# Shaping a minibinder against a putative amidase from Mycoplasmopsis citelli

The target is a putative intracellular protease/amidase (putative glutaminase), possibly one domain of it: MKILVVLENRFNDIELTNPLSCLRRADEKLEIDYYHPSLKSIKSQYGLFEITNIKNLVNLDDYDLLFIPGGYAAQLLRSNEEALKLISTFKGPIAAICDAPNTLREHNLIDQNTPYSGYPSQWSEELRSLNYKPDYVTNLLKDKKLITARCADAGMQLGYELVEHFYGQKALEKVHLAMRTTK

The starting binder has 64 residues: MLSEEEVEEIIRKAAIQLFYEIRGALYELALERNDGPDDNPDDPELLAIYRRVYRRFRPFFERR

Co-folded model of the target and the binder:
């Protein structure tokens, strides 16, 4: 499996690592590429990570999943036309967490009639659709190629639902035992 | 010669970009006034200003 992560500066630290850790534990051959249209180095919101192996040009046909972590990065993404255009042209499944789903909804990259989870920010309230959900995760991977998560605390549940979708229930049970010590 | 529809789309795209620039500036100021790098600052004054700005730009988000 190959994942493209769309980054901006000040992405939320655990929103990046928690879903990806679940997927890497399910698939030790998992390939992860990081994308930004122009930056060569990106630092996380809380300074725990610096990502330096960033691709400025990608072939979207190579990827099975596009993943967008939240944090302040979602605010920067709102004005990043080139990154938003790349997201709009991707034909595969999209996963987004925290304020990133709000950015996607506001730019019509999540359809107005599509249910979604996202951070309950007062700064996005007027642009929410009637299909905004309070759920930690809204999983529409089977029919809409979309999964969205509410906040940083939802990052593990997002990871588990991605594992189940791509690798199946047996793989999820293995990941659950490893990550939380229960099925 | 650009059609009226093409001119309107240029204006709409520029307006939405300007709106998000203004939103970003207000958001940064709210973060600075509320002590640190956290996100989603609860700043009633700046939120009220943000909502007034949104109402001016709302026609560019509303469509047929």
């Amino acid at each position: 499996m190959k994942i493209l992560v769309v980054l901006e500066n000040r992405f939320n630290d655990i929103e990046l690592t928690n879903p990806l850790s679940c997927l890497r534990r399910a698939d030790e051959k998992l390939e992860i590429d990081y994308y930004h249209p122009s930056l060569k180095s990106i630092k996380s919101q809380y300074g725990l990570f610096e990502i330096t192996n960033i691709k400025n040009l990608v072939n979207l046909d190579d990827y099975d999943l596009l993943f967008i972590p939240g944090g302040y990065a979602a605010q920067l993404l709102r004005s990043n036309e080139e990154a938003l255009k790349l997201i709009s042209t991707f034909k595969g499944p999209i996963a987004a967490i925290c304020d990133a789903p709000n950015t996607l909804r506001e730019h019509n990259l999540i359809d107005q009639n599509t249910p979604y989870s996202g951070y309950p920010s007062q700064w996005s309230e007027e642009l929410r659709s009637l299909n905004y959900k309070p759920d930690y995760v809204t999983n529409l991977l089977k029919d809409k190629k979309l999964i969205t998560a509410r906040c940083a605390d939802a990052g593990m549940q997002l990871g588990y639902e991605l594992v189940e979708h791509f690798y199946g229930q047996k793989a999820l049970e293995k990941v659950h035992l490893a990550m939380r010590t229960t099925k | 010669m650009l059609s009226e529809e093409e001119v309107e789309e240029i204006i709409r795209k520029a307006a939405i970009q300007l709106f998000y620039e203004i939103r970003g500036a207000l958001y940064e100021l709210a973060l600075e006034r509320n002590d640190g790098p956290d996100d989603n600052p609860d700043d009633p004054e700046l939120l009220a200003i943000y909502r007034r700005v949104y109402r001016r730009f709302r026609p560019f988000f509303e469509r047929r």

On the target, the site spans a helical stretch from Tyr72 to Glu81, the Glu106–His107 pair, and a segment from Tyr119 to Leu127 that includes Trp123 and two glutamates. Arg10, Asn12, Gln45 and Tyr46 contribute from loops. The binder meets this surface with two helices and their connecting loop.

All structures and binding outcomes here are predictions, with no experiment behind them. Each design is made from, and compared with, the best so far, called the incumbent.

## 1. Arg12→Leu/Pro41→Met

Carrying Arg12→Leu/Pro41→Met, the binder is essentially unchanged in predicted binding. Its position 12, in helix 1, hardly reaches the target with either side chain. In the loop, Met41 gives up the proline's packing on target Trp123 but keeps the backbone hydrogen bond, which needs no particular side chain.

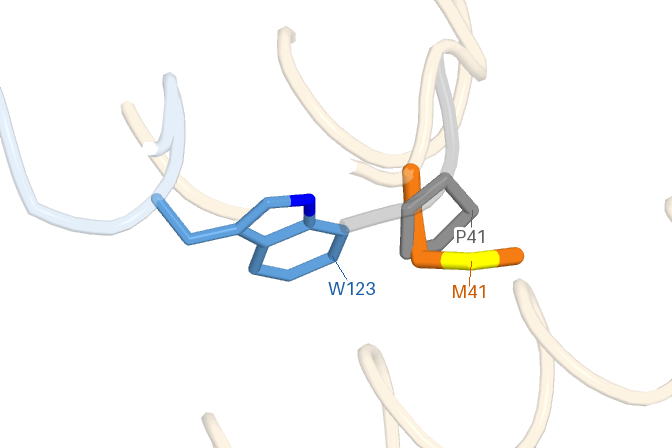
Pro41→Met beside target Trp123, with the old side chain gray, the new one orange and target residues blue. Here and below, any dashes link polar atoms that lie close in one sampled model; a bond that most other predictions lack is treated as absent in the text.

## 2. Phe19→Met/Arg23→His/Leu31→Tyr/Arg63→Ala

These edits are computed to be unfavorable. In helix 1, binder Arg23 packs on target Arg78 and Trp123 and hydrogen-bonds to Gln75 and the Trp123 backbone. The shorter histidine loses that backbone bond, as does binder Tyr50. Tyr31 also leaves target Tyr72 for Arg10, so there are several suspects, although positions 19 and 63 have little contact to lose.

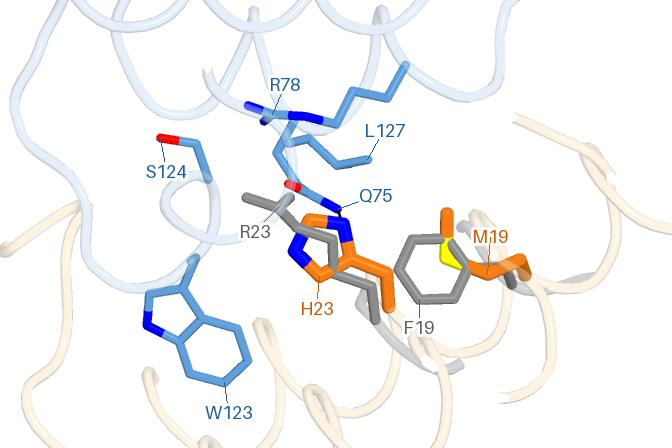
Arg23→His and Phe19→Met with target Gln75, Arg78, Trp123 and Leu127.

## 3. Arg12→Met/Glu21→Tyr/Arg23→Met/Pro41→Met

Modelled with the target, this variant seems a weaker binder. Met23 packs on target Gln75, Arg78 and Trp123, but cannot donate the arginine's hydrogen bonds. Binder Met12 and Tyr21 find no lasting partner. Since Met41 was tolerated in design 1, the lost bonds at 23 are a plausible cause.

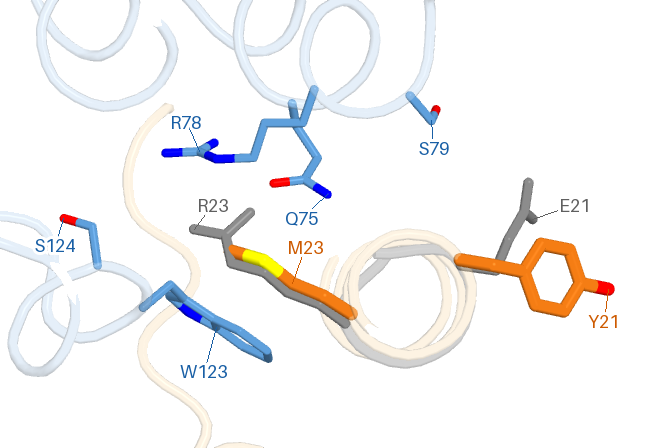
Arg23→Met and Glu21→Tyr with target Gln75, Arg78, Ser79 and Trp123.

## 4. Asp38→Thr/Asp39→Glu

This loop pair leaves predicted binding about where it was. Thr38 drops the hydrogen bond to target Tyr46, while the longer Glu39 bonds to Asn12 and packs on Tyr119, though close to the like charge of Glu15. Binder Asn40 loses its bond to target Ser121. Gains and losses may cancel.

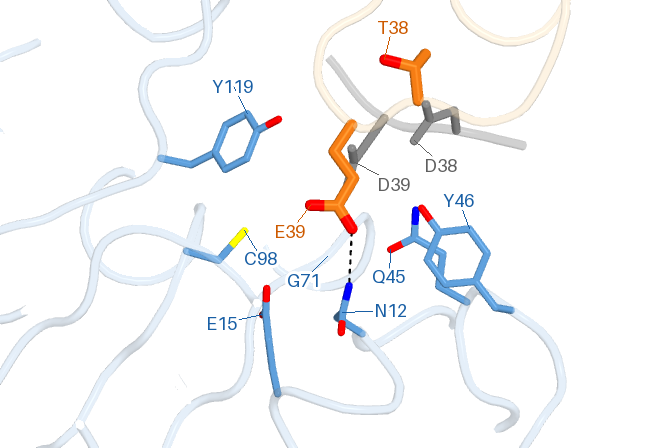
Asp39→Glu and Asp38→Thr with target Asn12, Glu15, Tyr46 and Tyr119.

## 5. Asp39→Pro/Tyr50→His

The models show no real effect on binding. Pro39 packs on target Gln45 and Tyr72, which the aspartate only grazed. In helix 2, His50 keeps a ring against target Trp123 but loses the tyrosine's bond to its backbone. The salt bridge to target Glu126 passes from binder Arg51 to Arg55.

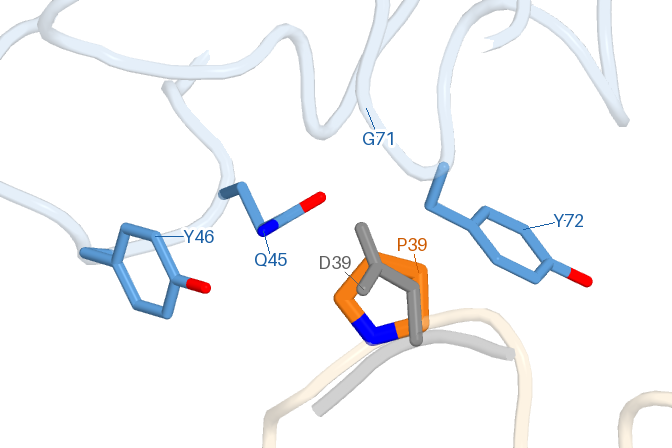
Asp39→Pro with target Gln45, Tyr46, Gly71 and Tyr72.

## 6. Arg23→Gln/Leu47→Val/Tyr50→Phe/Phe61→Ser

This design is expected to bind more weakly. Gln23 holds only target Gln75, and Phe50 lacks a hydroxyl, so both side-chain bonds to the Trp123 backbone go. Val47 still packs on target Gln122 and Trp123, but the small Ser61 lets go of Leu127. The cost may well be shared.

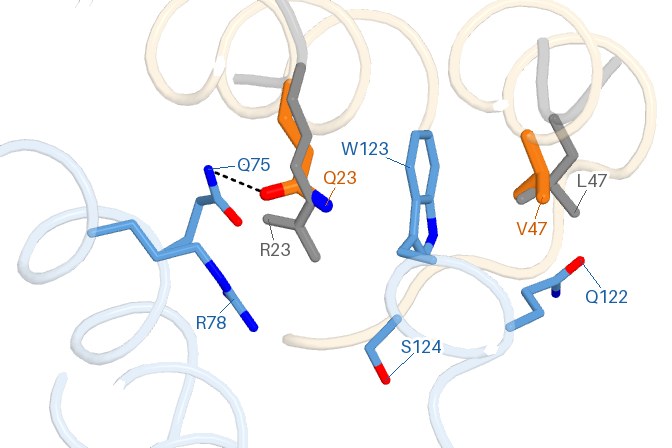
Arg23→Gln and Leu47→Val with target Gln75, Arg78, Gln122 and Trp123.

## 7. Arg23→Met/Leu31→Ile/Asn40→Leu/Arg63→Asn

With these edits, predicted binding is impaired. Met23 again packs without hydrogen bonding, and Leu40 keeps target Tyr119 but loses Ser121. Ile31 preserves the contact with target Tyr72, and binder position 63 stays free. Two polar side chains have become hydrophobic, apparently without enough new packing to compensate.

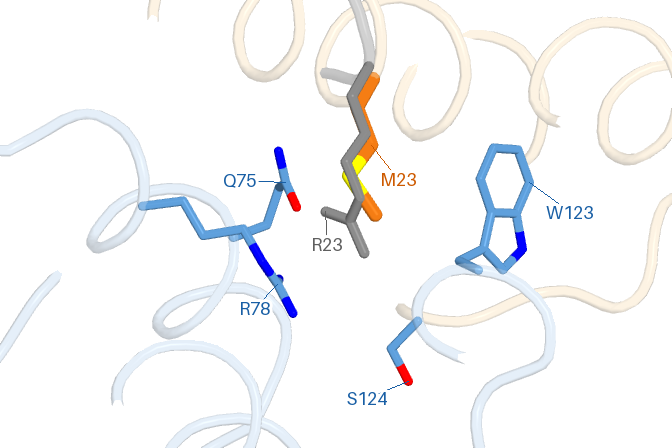
Arg23→Met with target Gln75, Arg78, Trp123 and Ser124.

## 8. Tyr27→Trp/Pro41→Ser

The pair is computed to be roughly neutral. In helix 1, Trp27 retains the packing on target Tyr72 and Trp123 and adds Gln75, while Ser41 only brushes Trp123. Binder Arg23 gains a salt bridge to target Glu106. A larger ring evidently fits at 27, though it may be offsetting a looser loop.

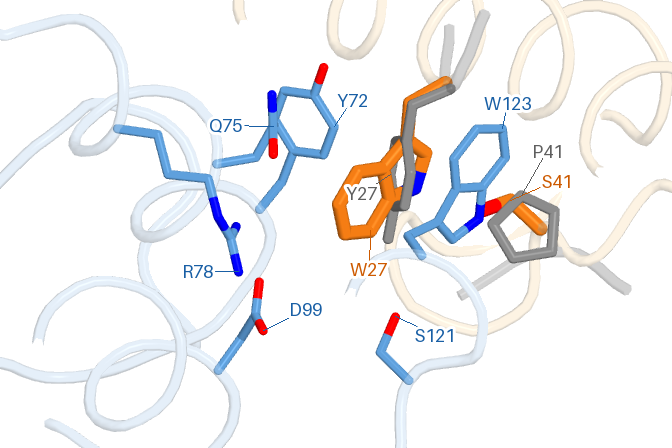
Tyr27→Trp and Pro41→Ser with target Tyr72, Gln75 and Trp123.

## 9. Tyr27→His/Tyr50→His

In the modelled complex, this variant seems no different as a binder. His27 still lies against target Tyr72 and Trp123, and His50 here both packs on Trp123 and bonds to its backbone. Both positions appear to accept a smaller ring.

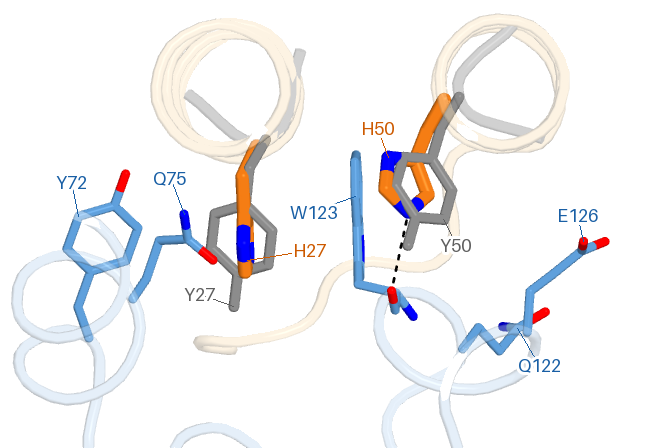
Tyr27→His and Tyr50→His with target Tyr72, Trp123 and Glu126.

## 10. Leu47→Glu/Arg51→Leu

These helix 2 edits weaken predicted binding. The packing survives, with Glu47 on target Gln122 and Trp123 and Leu51 on Glu126, but the salt bridges to Glu125 and Glu126 vanish. Removing a positive charge and adding a negative one beside this acidic patch is the likely problem.

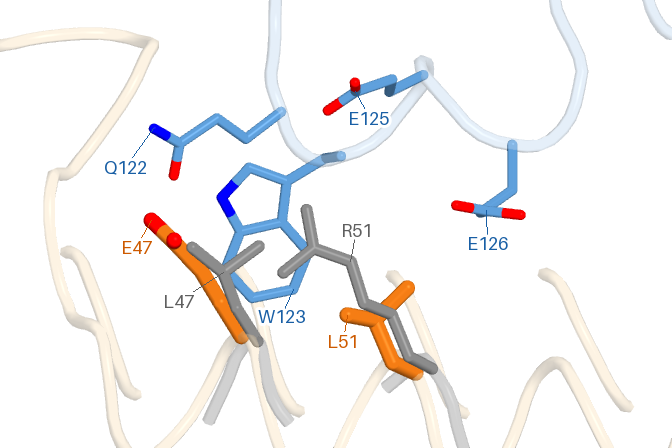
Leu47→Glu and Arg51→Leu with target Gln122, Trp123, Glu125 and Glu126.

## 11. Gln17→Ser/Asn40→Gly/Asp42→Tyr/Tyr54→Arg

This combination is unfavorable in the predictions. Gly40 has no side chain to hold target Tyr119 and Ser121, and Ser17 loses a faint contact with Glu81. Tyr42 adds packing on target Gln122, and Arg54 stays on Glu126 and Leu127, but binder Phe61 slips off Leu127. No single edit can be blamed.

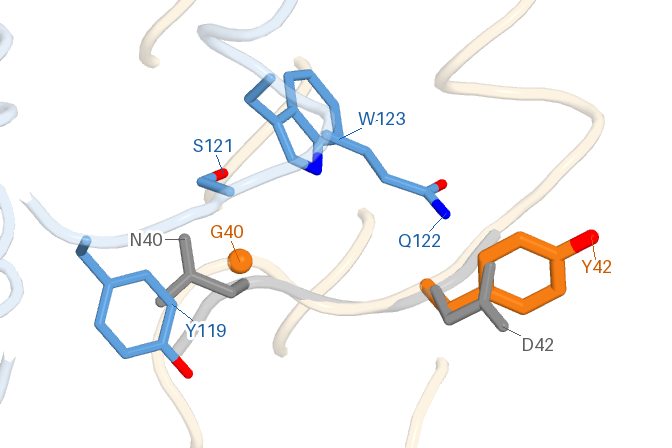
Asn40→Gly and Asp42→Tyr with target Tyr119, Ser121, Gln122 and Trp123.

## 12. Phe19→Tyr/Leu26→Lys

This variant is predicted to bind far more weakly, and its placement on the target is too uncertain to read contacts from. In the incumbent's helix 1, Leu26 packs on target Trp123 and Phe19 grazes Leu127. A charge and a hydroxyl at these hydrophobic positions could disturb the interface or the binder's own fold.

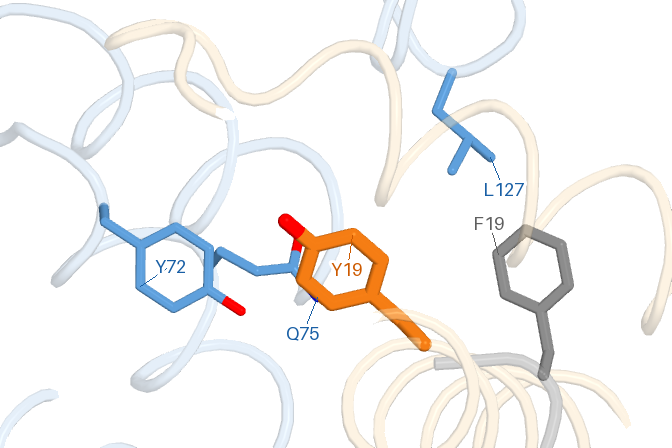
Phe19→Tyr laid onto the incumbent's pose, with target Tyr72, Gln75 and Leu127.

## 13. Asp39→Ser/Asp42→Thr

Carrying these loop edits, the binder is about unchanged in computed binding. Ser39 packs on target Tyr119 and makes a backbone hydrogen bond to Ser121, while position 42 remains at the fringe of Gln122. Binder position 39 seems able to switch partners with little consequence.

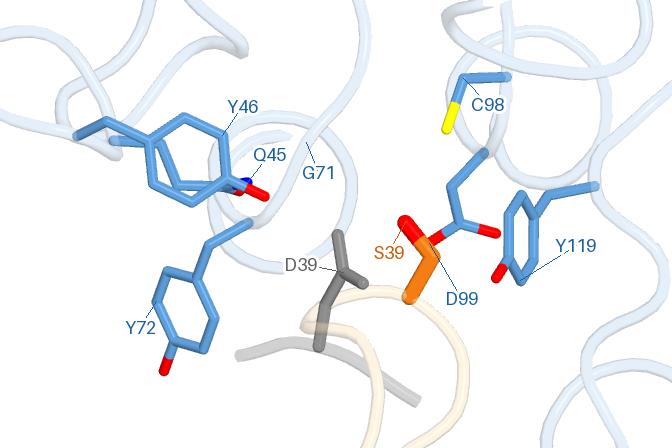
Asp39→Ser with target Gln45, Tyr46, Tyr72 and Tyr119.

## 14. Gln17→Asn/Glu21→Lys/Gly24→Ala/Asp42→Glu

These edits are computed to be favorable, and the design becomes the incumbent. Two marginal helix 1 positions now engage: Asn17 bonds to the backbone of target Ser79 and packs on Glu81, and Lys21 packs on Ser79. Ala24 and Glu42 make only glancing contacts, though alanine should steady the helix relative to glycine. Binder Arg23 also pairs with target Glu106. Credit belongs to the set.

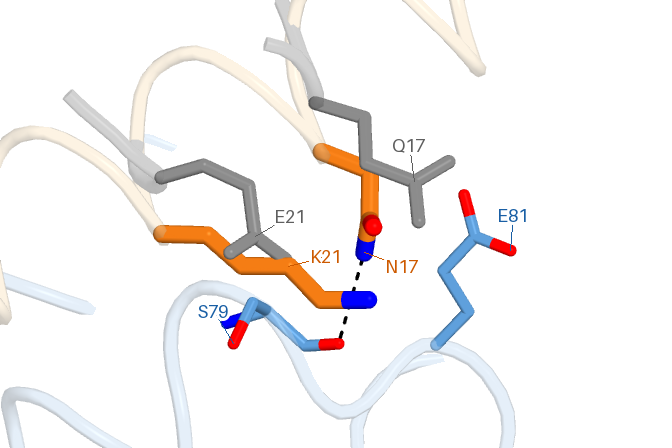
Gln17→Asn and Glu21→Lys with target Ser79 and Glu81.

## 15. Asn17→Gln/Ala24→Gly

Reverting these two positions gives a seemingly weaker binder in the model. Gln17 bonds to target Glu81 instead of the Ser79 backbone. Binder Lys21 loses its packing on target Ser79, and Arg23 its bridge to Glu106. This suggests that Asn17, Ala24 or both help seat helix 1, and the incumbent keeps them.

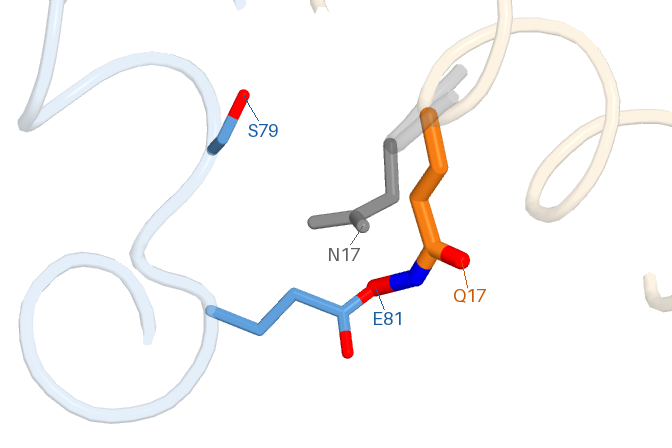
Asn17→Gln with target Ser79 and Glu81.

## 16. Arg23→Asn/Asp38→Met/Asp39→Gln/Pro41→Gly

Here predicted binding is severely impaired. Asn23 retains only the bond to target Gln75, losing Arg78, Glu106 and Trp123. Met38 trades hydrogen bonds with target Gln45 and Tyr46 for packing on Trp123, while Gln39 and Gly41 make only slight contact. Loosening helix 1 and the loop together may explain the size of the drop.

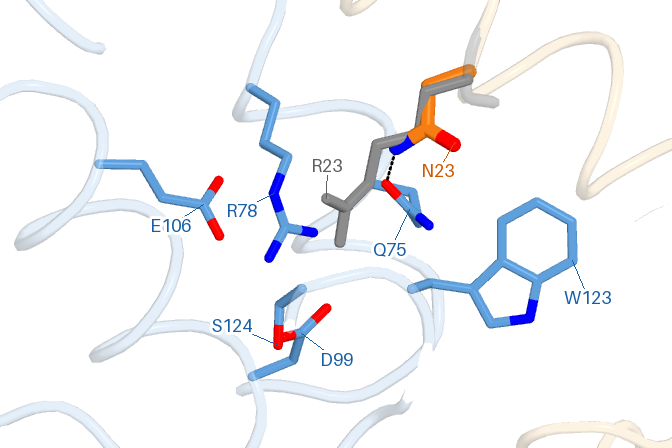
Arg23→Asn with target Gln75, Arg78, Glu106 and Trp123.

## 17. Glu28→Tyr/Leu31→Ile/Pro41→Phe/Tyr50→Arg

The predictions count against this set. Tyr28 packs on target Arg10, Tyr72 and Leu76 and bonds to the Tyr72 backbone, but sacrifices the Arg10 salt bridge. Ile31 keeps target Tyr72, whereas Phe41 nearly leaves Trp123. Arg50 stays on target Trp123 and bridges to Glu126, but its backbone bond moves to Gln122. The new contacts apparently do not repay those lost.

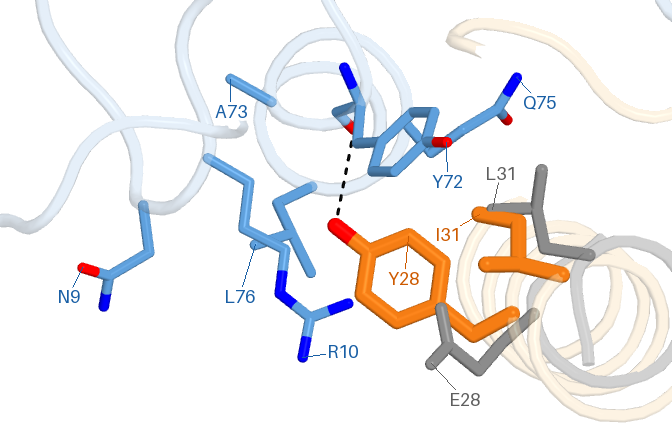
Glu28→Tyr and Leu31→Ile with target Arg10, Tyr72 and Leu76.

## 18. Tyr20→Phe/Leu47→Met

Modelled with the target, this variant seems a stronger binder and replaces the incumbent. In helix 1, Phe20 gives up the hydrogen bond to target Glu106 but packs on Glu106 and Leu127 as well as Arg78 and His107. Met47 keeps the leucine's partners, target Gln122 and Trp123. A better-seated ring is an attractive explanation, though neither edit is tested alone.

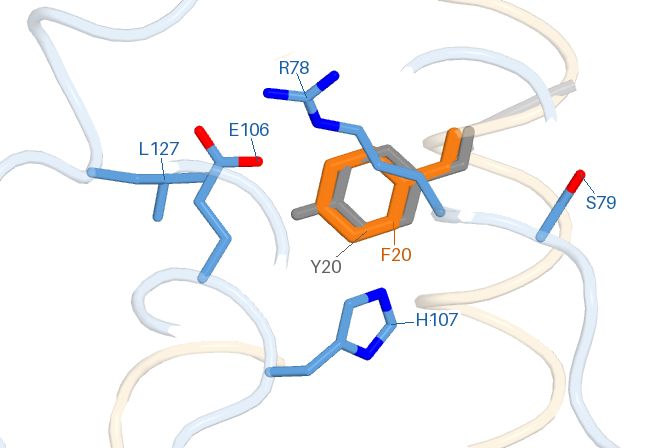
Tyr20→Phe with target Arg78, Glu106, His107 and Leu127.

## What the target wants

Design 18 is the best overall, predicted to bind far better than the start through a confidently modelled interface. It carries Gln17→Asn/Tyr20→Phe/Glu21→Lys/Gly24→Ala/Asp42→Glu/Leu47→Met.

Its sequence is: MLSEEEVEEIIRKAAINLFFKIRAALYELALERNDGPDDNPEDPELMAIYRRVYRRFRPFFERR

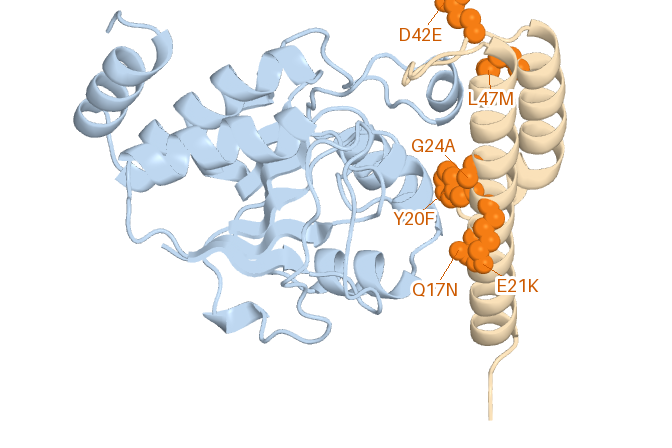
The final complex, with the target pale blue, the binder pale orange and side chains that differ from the start as orange spheres.

The predictions favor enclosing target Trp123 with hydrophobic binder residues at 26, 30 and 47 and rings at 27 and 50. They favor arginine at 23, long enough to pack while bonding to target Gln75, Glu106 and the Trp123 backbone. Every design replacing it fares worse, though always alongside other edits.

Around that core, the favored binder places Phe20, Tyr54 and Phe61 against target Leu127, and Leu31 against Tyr72. Its Asn17 and Lys21 meet target Ser79, with Ala24 further along the helix. Charges are complementary: binder Glu28 faces target Arg10, and binder Arg51 faces Glu125 and Glu126. The binder's loop is more forgiving, especially at 39 and 42, though both designs replacing Asn40 fall back.

The predictions argue against shortening or neutralizing the binder's Arg23, making helix 2 more acidic, and adding polarity at 19 and 26 together.